# Reshaping a minibinder against a Streptomyces oxidoreductase

Our target was an oxidoreductase from Streptomyces, possibly a single domain of it: MNPAPYRVNARWPETPATATVRLDPVGEPLPGFVPGQFARIGGRSLPVSALPTNGGLGVTARRIDGPAYTTRIGDRLELTGPYGSGWQLEKALGHDLLIIAYGIGLATLRPLIRDAVADPRAYGRLNVLIGAPDPSTLMARHETAHWPTALTALTVDCPGPGWYGAAGPVHTLLSRAHFDPGHTTAFLCAPRHLLRATAQQLLRHGLPPDRIVTGSLTDGRPTAPAPIRTWEESDA

Our starting point was this 72-residue minibinder: MSPFDLYMSGKISREEAKKEFEDQFKDMLKDYKNYKDSPNWKNYEFDDEEAFEKDLKDQLKEFEKFLDKFKK

In silico complex, binder last:
Amino acid sequence: MNPAPYRVNARWPETPATATVRLDPVGEPLPGFVPGQFARIGGRSLPVSALPTNGGLGVTARRIDGPAYTTRIGDRLELTGPYGSGWQLEKALGHDLLIIAYGIGLATLRPLIRDAVADPRAYGRLNVLIGAPDPSTLMARHETAHWPTALTALTVDCPGPGWYGAAGPVHTLLSRAHFDPGHTTAFLCAPRHLLRATAQQLLRHGLPPDRIVTGSLTDGRPTAPAPIRTWEESDA
Amino acid sequence: MSPFDLYMSGKISREEAKKEFEDQFKDMLKDYKNYKDSPNWKNYEFDDEEAFEKDLKDQLKEFEKFLDKFKK
């Protein structure tokens, strides 16, 4: 893919050492992005956390991702992409939605949540379950107030002083969600062990394997989404 | 949606977006003070509280530059 120049329009922190950067194309924009795709900046694949339709392309970068994190408004960056096939939300038309994120995994799910909230008649009940290692690493916990059609629940692995919310693995929040398992699509981005545990519970609830779409977090980095059909064909 | 997205879509004012981000930054600093001894702070790659606070202040300043470009 040929690099395209972009300019930083805005940036803000999401959690310590993690920021979202909004980018405008300098010339011809990269081809259209869809929810769940990635861009590359400085040799690093970054989740596209906002599509360009409102305020420019958004990427979420950790401090260790280098150039994308260290930029200032007005800086130029070379981007390539899109990479990955995305979440394919259109295949869930008419379904209840179950969106399950852990830490920075929420970044790849944000454009999907935005599309679901923007078109409430296209989908059934919207559930967004968010986990993180601790309260300081919860992305978007203030943003959830602006998802009026969503049932949202938050949990942390390690509560601490000042946290009065739920504690425990993100899949324990399934008891709070409202969905018809036979008519639900689930979108997950979490570490592999949480993906496995959560997917097993969804299969027990009655979701078909091809309705459980996952992207793993590998070393804190989201990977491309895919259905779990192959590795979940045998229900233990 | 982030306060940025709400502002760009016309759902909140410039001042409302600034206040929401300021509140988020204050909560982030409060979280740091509450959890600085947590093993998860090593994942943030900040050497100390001063480096973290400086990063938050720099990012607020960068966001204020964005809001100053748009009077709407």
């Amino acid at each position: 893919m040929n690099p395209a120049p972009y300019r930083v329009n805005a940036r803000w922190p999401e959690t310590p050492a993690t920021a979202t950067v909004r980018l405008d194309p300098v010339g011809e924009p990269l081809p259209g992005f869809v929810p769940g795709q990635f861009a590359r900046i400085g040799g690093r694949s970054l989740p596209v956390s906002a599509l360009p339709t409102n305020g420019g392309l958004g990427v979420t970068a950790r401090r260790i991702d280098g150039p994308a994190y260290t930029t200032r408004i007005g800086d130029r960056l070379e981007l390539t992409g899109p990479y990955g096939s995305g979440w394919q939300l259109e295949k869930a038309l008419g379904h209840d939605l179950l969106i399950i994120a852990y830490g920075i995994g929420l970044a790849t799910l944000r454009p999907l949540i935005r599309d679901a909230v923007a078109d409430p008649r296209a989908y059934g009940r919207l559930n967004v379950l968010i986990g993180a290692p601790d309260p300081s690493t919860l992305m978007a916990r203030h943003e959830t107030a602006h998802w009026p059609t969503a049932l949202t629940a938050l949990t942390v692995d390690c509560p601490g002083p000042g946290w009065y919310g739920a504690a425990g693995p993100v899949h324990t929040l399934l008891s709070r969600a409202h969905f018809d398992p036979g008519h639900t699509t689930a979108f997950l981005c979490a570490p592999r062990h949480l993906l496995r545990a959560t997917a097993q519970q969804l299969l027990r609830h009655g979701l078909p394997p091809d309705r459980i779409v996952t992207g793993s977090l590998t070393d804190g980095r989201p990977t491309a989404p895919a259905p779990i059909r192959t590795w979940e064909e045998s229900d233990a | 949606m982030s306060p940025f997205d709400l502002y760009m879509s016309g759902k909140i004012s410039r001042e409302e977006a600034k206040k929401e981000f300021e509140d988020q930054f204050k909560d982030m600093l409060k979280d740091y003070k509450n959890y600085k001894d947590s093993p998860n702070w090593k994942n943030y790659e900040f050497d100390d509280e001063e480096a973290f606070e400086k990063d938050l202040k720099d990012q607020l300043k960068e966001f204020e530059k964005f809001l100053d470009k748009f009077k709407k």

The site centred on the target strand carrying W12 and P13. The binder's first helix lay by W12 and R22, its second ran past H146 and H142 toward P161, the following loop reached P16 and R63, and its third helix faced R11 and Y69. Every structure here was modelled, and the effect of each substitution was inferred from those models, not measured.

## 1. D5W

Computationally, the mutant carrying D5W bound very unfavorably compared with the working design, still our starting sequence. In the first helix, D5 had formed a salt bridge with target R22 and a backbone hydrogen bond to N54. Tryptophan gave up both to lie against W12, R22, R114 and their neighbours. Near these arginines, a small acid probably fitted better than a bulky ring.

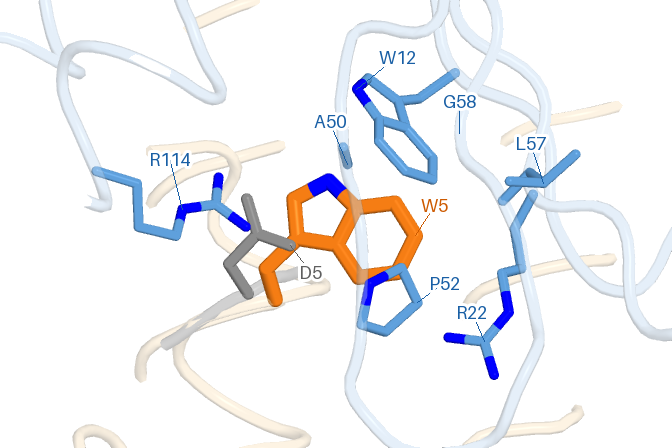
D5W near target W12, R22 and R114, with the old side chain gray, the new one orange and target residues blue. These views use one predicted model apiece and draw its polar contacts as dashes; the text goes by what most predictions agree on, which may be fewer bonds.

## 2. F21M

The binder bearing F21M was predicted to stick about as well as the working design. Methionine rested against target W12, as phenylalanine had, so this second-helix position apparently did not need an aromatic ring. F21 stayed.

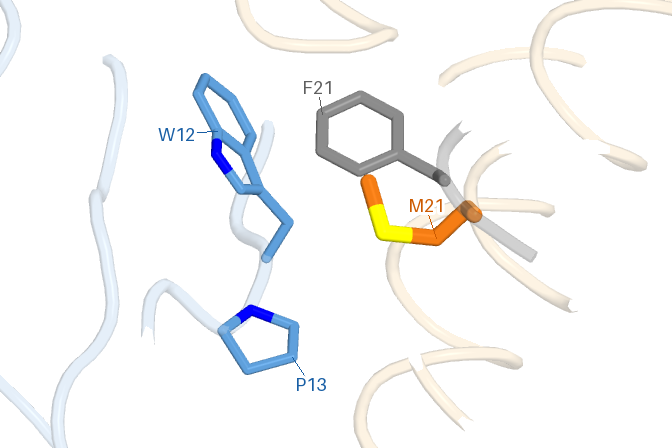
F21M beside target W12 and P13.

## 3. E45P+E62Q

When E45P+E62Q was introduced, predicted binding was essentially unchanged. In the loop, proline leaned on target R63 in place of a backbone hydrogen bond. In the third helix, glutamine touched only I73, giving up the salt bridge to R72. The binder also moved, so the old bonds were either dispensable or compensated. Neither substitution was kept.

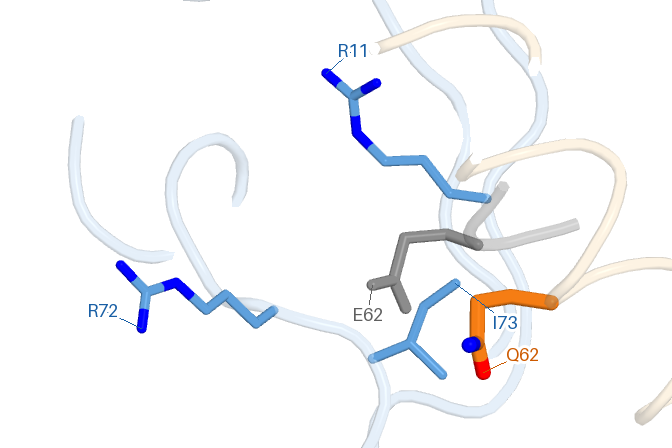
E62Q with target R11, R72 and I73.

## 4. Q59L

The sequence containing Q59L bound more loosely in the model. From the third helix, Q59 had touched target P13 and hydrogen-bonded to Y69. Leucine kept P13 and reached R11, but cannot make that bond. This spot may prefer a polar side chain.

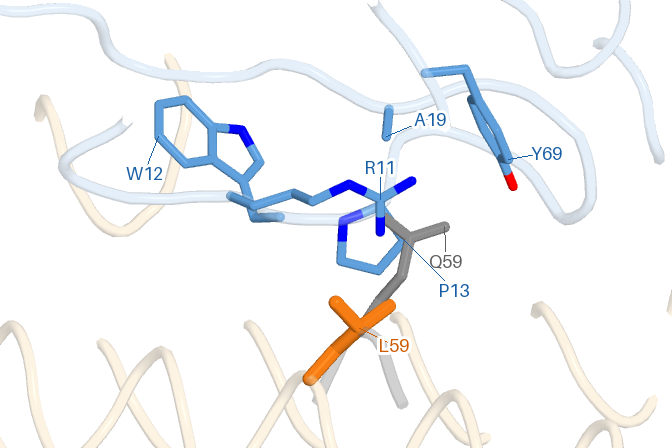
Q59L among target R11, P13 and Y69.

## 5. D27N+M28F

With D27N+M28F in place, predicted binding fell. Both positions sit in the second helix. Asparagine lost the hydrogen bond D27 had made to target H142, while phenylalanine kept P13 and T15 but traded E14 for P16. Either the missing charge or the stiffer ring could have been responsible.

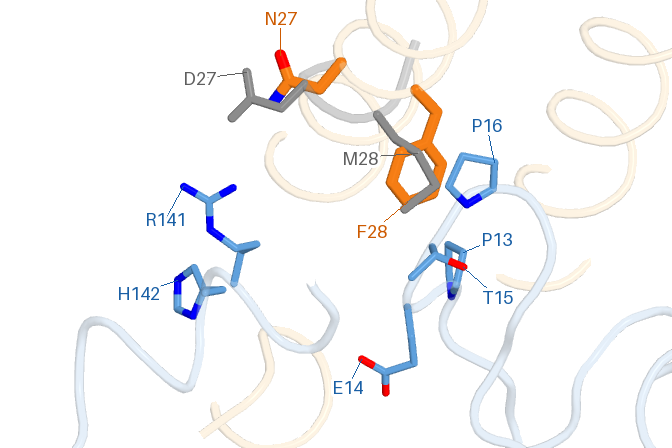
D27N+M28F near target P13, T15, P16 and H142.

## 6. K65M

With K65M in place, the modelled binder engaged the target worse than the working design did. K65, in the third helix, had only grazed target I73, and methionine found no lasting partner. Contacts rearranged elsewhere, but the local ones did not explain the loss.

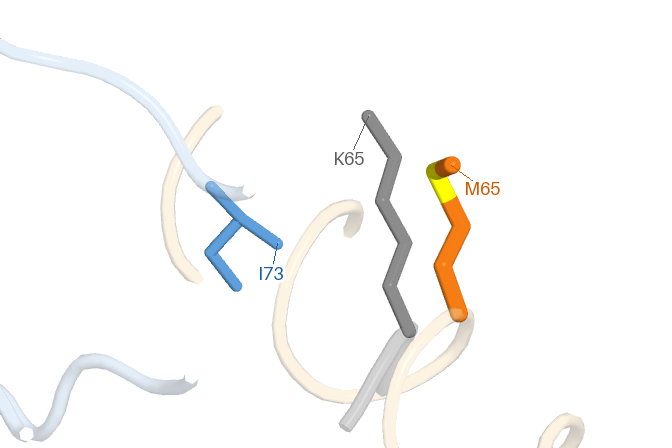
K65M near target I73.

## 7. Y44F

Computationally, the mutant carrying Y44F bound favorably compared with the working design. This loop tyrosine had touched target P16, A17 and T137, and without the hydroxyl the ring kept only P16. However, the binder settled differently, bringing its P3 against target W12 and its F4 against T20 and V21. The gain probably came from that reseating, and Y44F entered the working design.

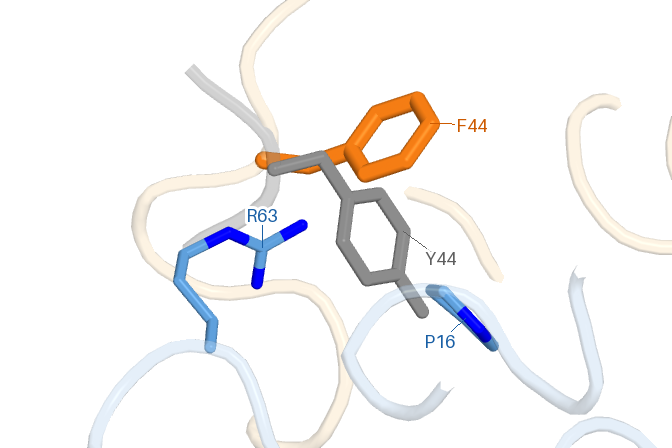
Y44F near target P16 and R63, with the old binder laid onto the new pose.

## 8. Q24Y+E62D

The binder bearing Q24Y+E62D was predicted to stick far worse than the working design. Locally, things looked richer. In the second helix, tyrosine preserved Q24's hydrogen bonds to the backbone of target P13 and E14 and added H142, while D62 formed salt bridges with R11 and R72. But the binder shifted, its M1 leaving R114 and E143 and its F4 leaving W12. Those losses may have outweighed the gains.

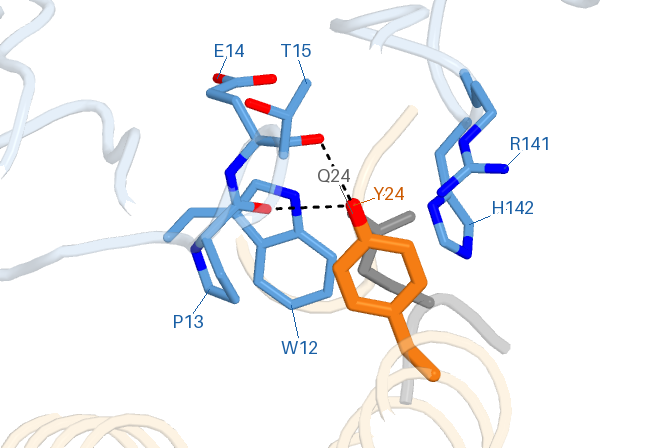
Q24Y beside target W12, P13, E14 and H142.

## 9. P3W+F4E

When P3W+F4E was introduced into the first helix, predicted binding weakened sharply. Tryptophan touched target W12, just as proline had. F4, though, had nestled among A10, R11, W12, T20, V21 and R22, and glutamate kept only R22, through a salt bridge. Losing that broad packing was the likelier cause, although the pair was not separated.

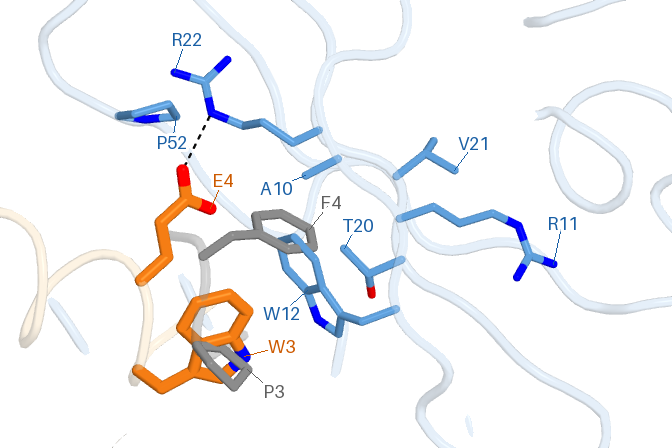
P3W+F4E among target A10, W12, T20, V21 and R22.

## 10. Q59F

The sequence containing Q59F was computed to bind more loosely. By now Q59 only brushed target P13, whereas phenylalanine spread across R11, W12, P13, A19 and Y69. Meanwhile, binder F4 lost T20 and V21. As with leucine, more hydrophobic contact here did not pay, perhaps because it unsettled the fit elsewhere.

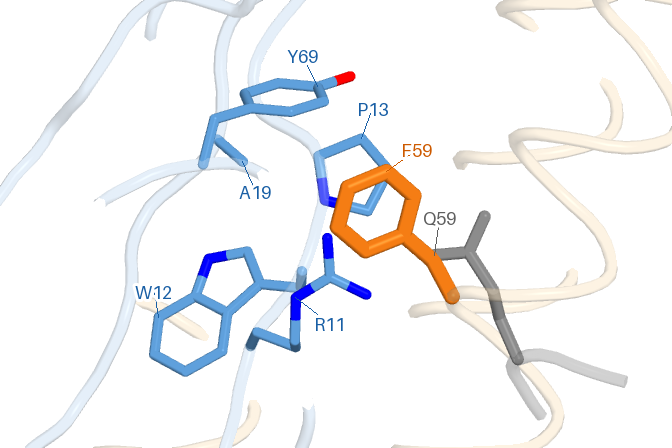
Q59F against target R11, W12, P13, A19 and Y69.

## 11. D5K+N40V

With D5K+N40V in place, predicted binding fell steeply. The model could not place this mutant reliably, so we had no new contacts to read. Lysine put a positive charge near target arginines, and valine could not reproduce the hydrogen bond from loop residue N40 to target D134. Either might have hurt.

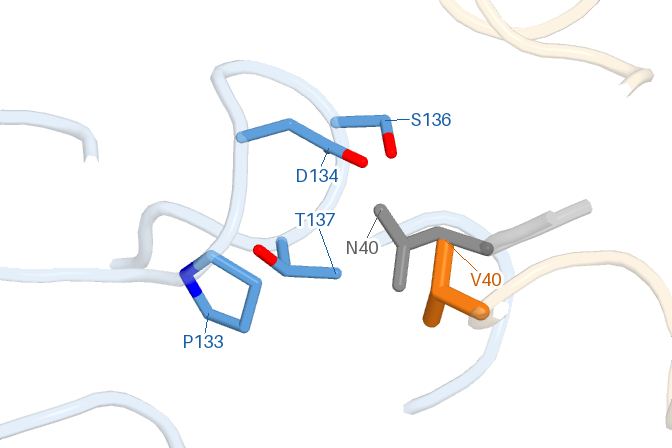
N40V near target P133, D134, S136 and T137.

## 12. M1H+S2I

With M1H+S2I in place, the target was predicted to be engaged better than by the working design. At the N-terminus, histidine retained methionine's contact with target R114 and backbone hydrogen bond to E143, while reaching H146 and hydrogen-bonding to W147. Isoleucine extended serine's contact with W12 to T20, S49 and R110. A polar ring beside a branched hydrophobe seemed to fill this area well, though we could not divide the credit. Both joined Y44F in the working design.

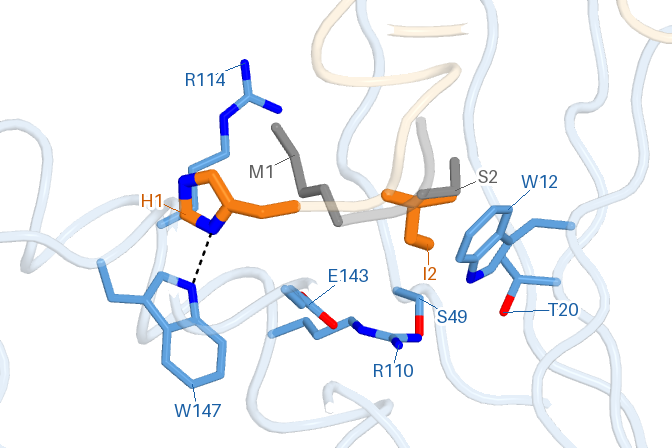
M1H+S2I among target W12, T20, S49, R110, R114, E143 and W147.

## 13. D5E+Q59F

Computationally, the mutant carrying D5E+Q59F bound far less favorably than the working design. D5 had touched target A50, hydrogen-bonded to T53 and paired with R114. The longer glutamate paired with R22 and R114 but lost A50 and T53. F59 again spread from R11 to Y69, and the binder moved, drawing its H1 away from R114 and E143. Since Q59F had already fared poorly alone, we could not pin this on D5E.

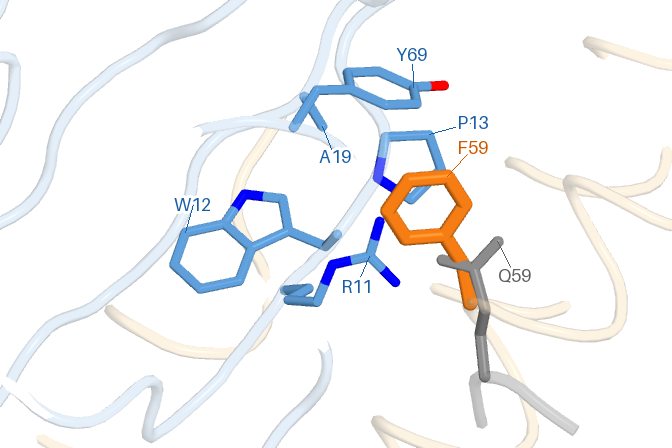
Q59F with target R11, W12, P13, A19 and Y69.

## 14. F4Y+E45S

The binder bearing F4Y+E45S was predicted to stick much worse than the working design. Y4 hydrogen-bonded to target N9 and kept A10 and R22, but abandoned W12, T20, V21 and G58. In the loop, S45 hydrogen-bonded to R63, which glutamate had simply touched. The hydroxyl plausibly drew the ring out of its pocket, although E45S may have contributed.

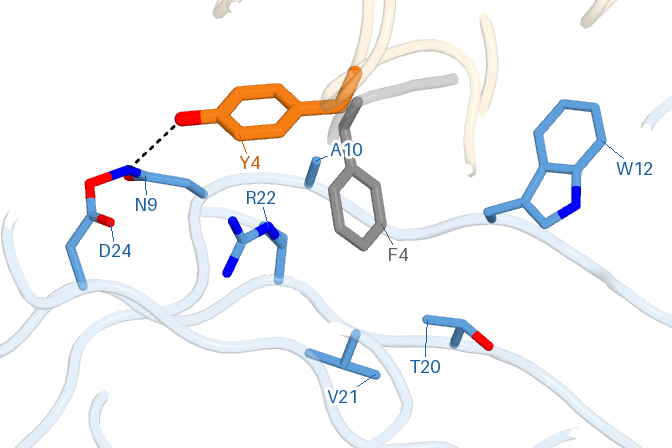
F4Y near target N9, A10, W12, T20, V21 and R22.

## 15. Q24Y+Q59F

When Q24Y+Q59F was introduced, predicted binding was greatly weakened. Y24 again kept the backbone hydrogen bonds and reached target H142, and F59 again covered W12 and P13. The binder shifted, and its H1 lost R114 and E143. Extra bulk around this strand may have pried the N-terminus loose.

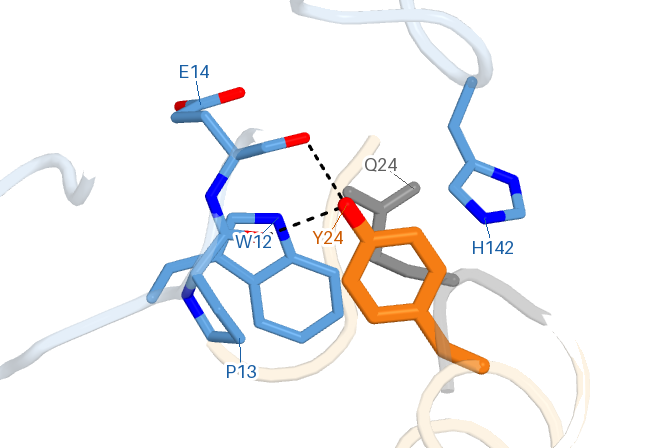
Q24Y with target W12, P13, E14 and H142.

## 16. D58L

The sequence containing D58L bound with about unchanged tightness in the model. Neither aspartate nor leucine at this third-helix position made a persistent contact with the target, which fitted the flat result. D58 stayed.

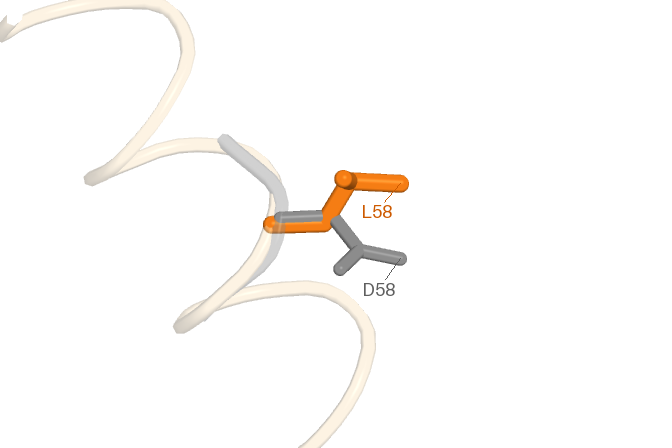
D58L, with no target residue close enough to be drawn.

## What this target wants

The best design carried M1H+S2I+Y44F and was predicted to bind far better than the start: HIPFDLYMSGKISREEAKKEFEDQFKDMLKDYKNYKDSPNWKNFEFDDEEAFEKDLKDQLKEFEKFLDKFKK

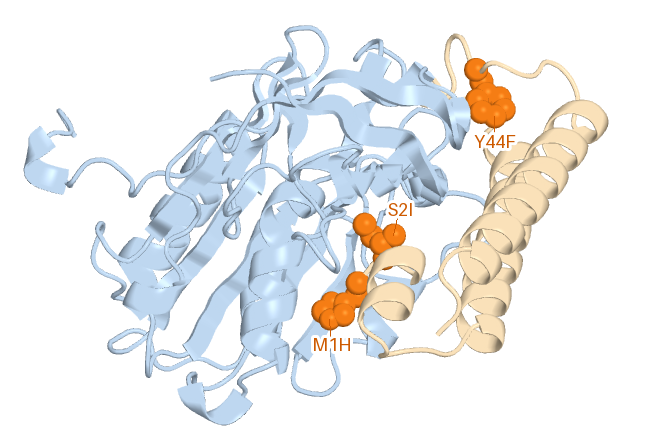
The final complex, with the target pale blue, the binder pale orange and side chains that differ from the start as orange spheres.

The predictions favored a snugly seated N-terminus. That meant a polar ring at binder position 1 by target E143 and W147, a branched hydrophobe at 2 by W12 and T20, phenylalanine at 4 against the strands, and a short acid at 5 by R114. Every mutant that altered F4 or D5 fared much worse, although only D5W was tested alone.

Farther along, the models favored phenylalanine over tyrosine at 44, beside target P16, and accepted phenylalanine or methionine at 21. They supported keeping Q24 against the target backbone, D27 by H142, M28 by P13 and N40 by D134, though that evidence came from paired substitutions. K65 was also preferred to methionine, for unclear reasons.

What the predictions discouraged was hydrophobic bulk at 59, and new contacts bought at the N-terminus's expense. Several mutants touched more of the target locally and still fared worse, so each substitution had to be judged by how the whole binder sat afterward.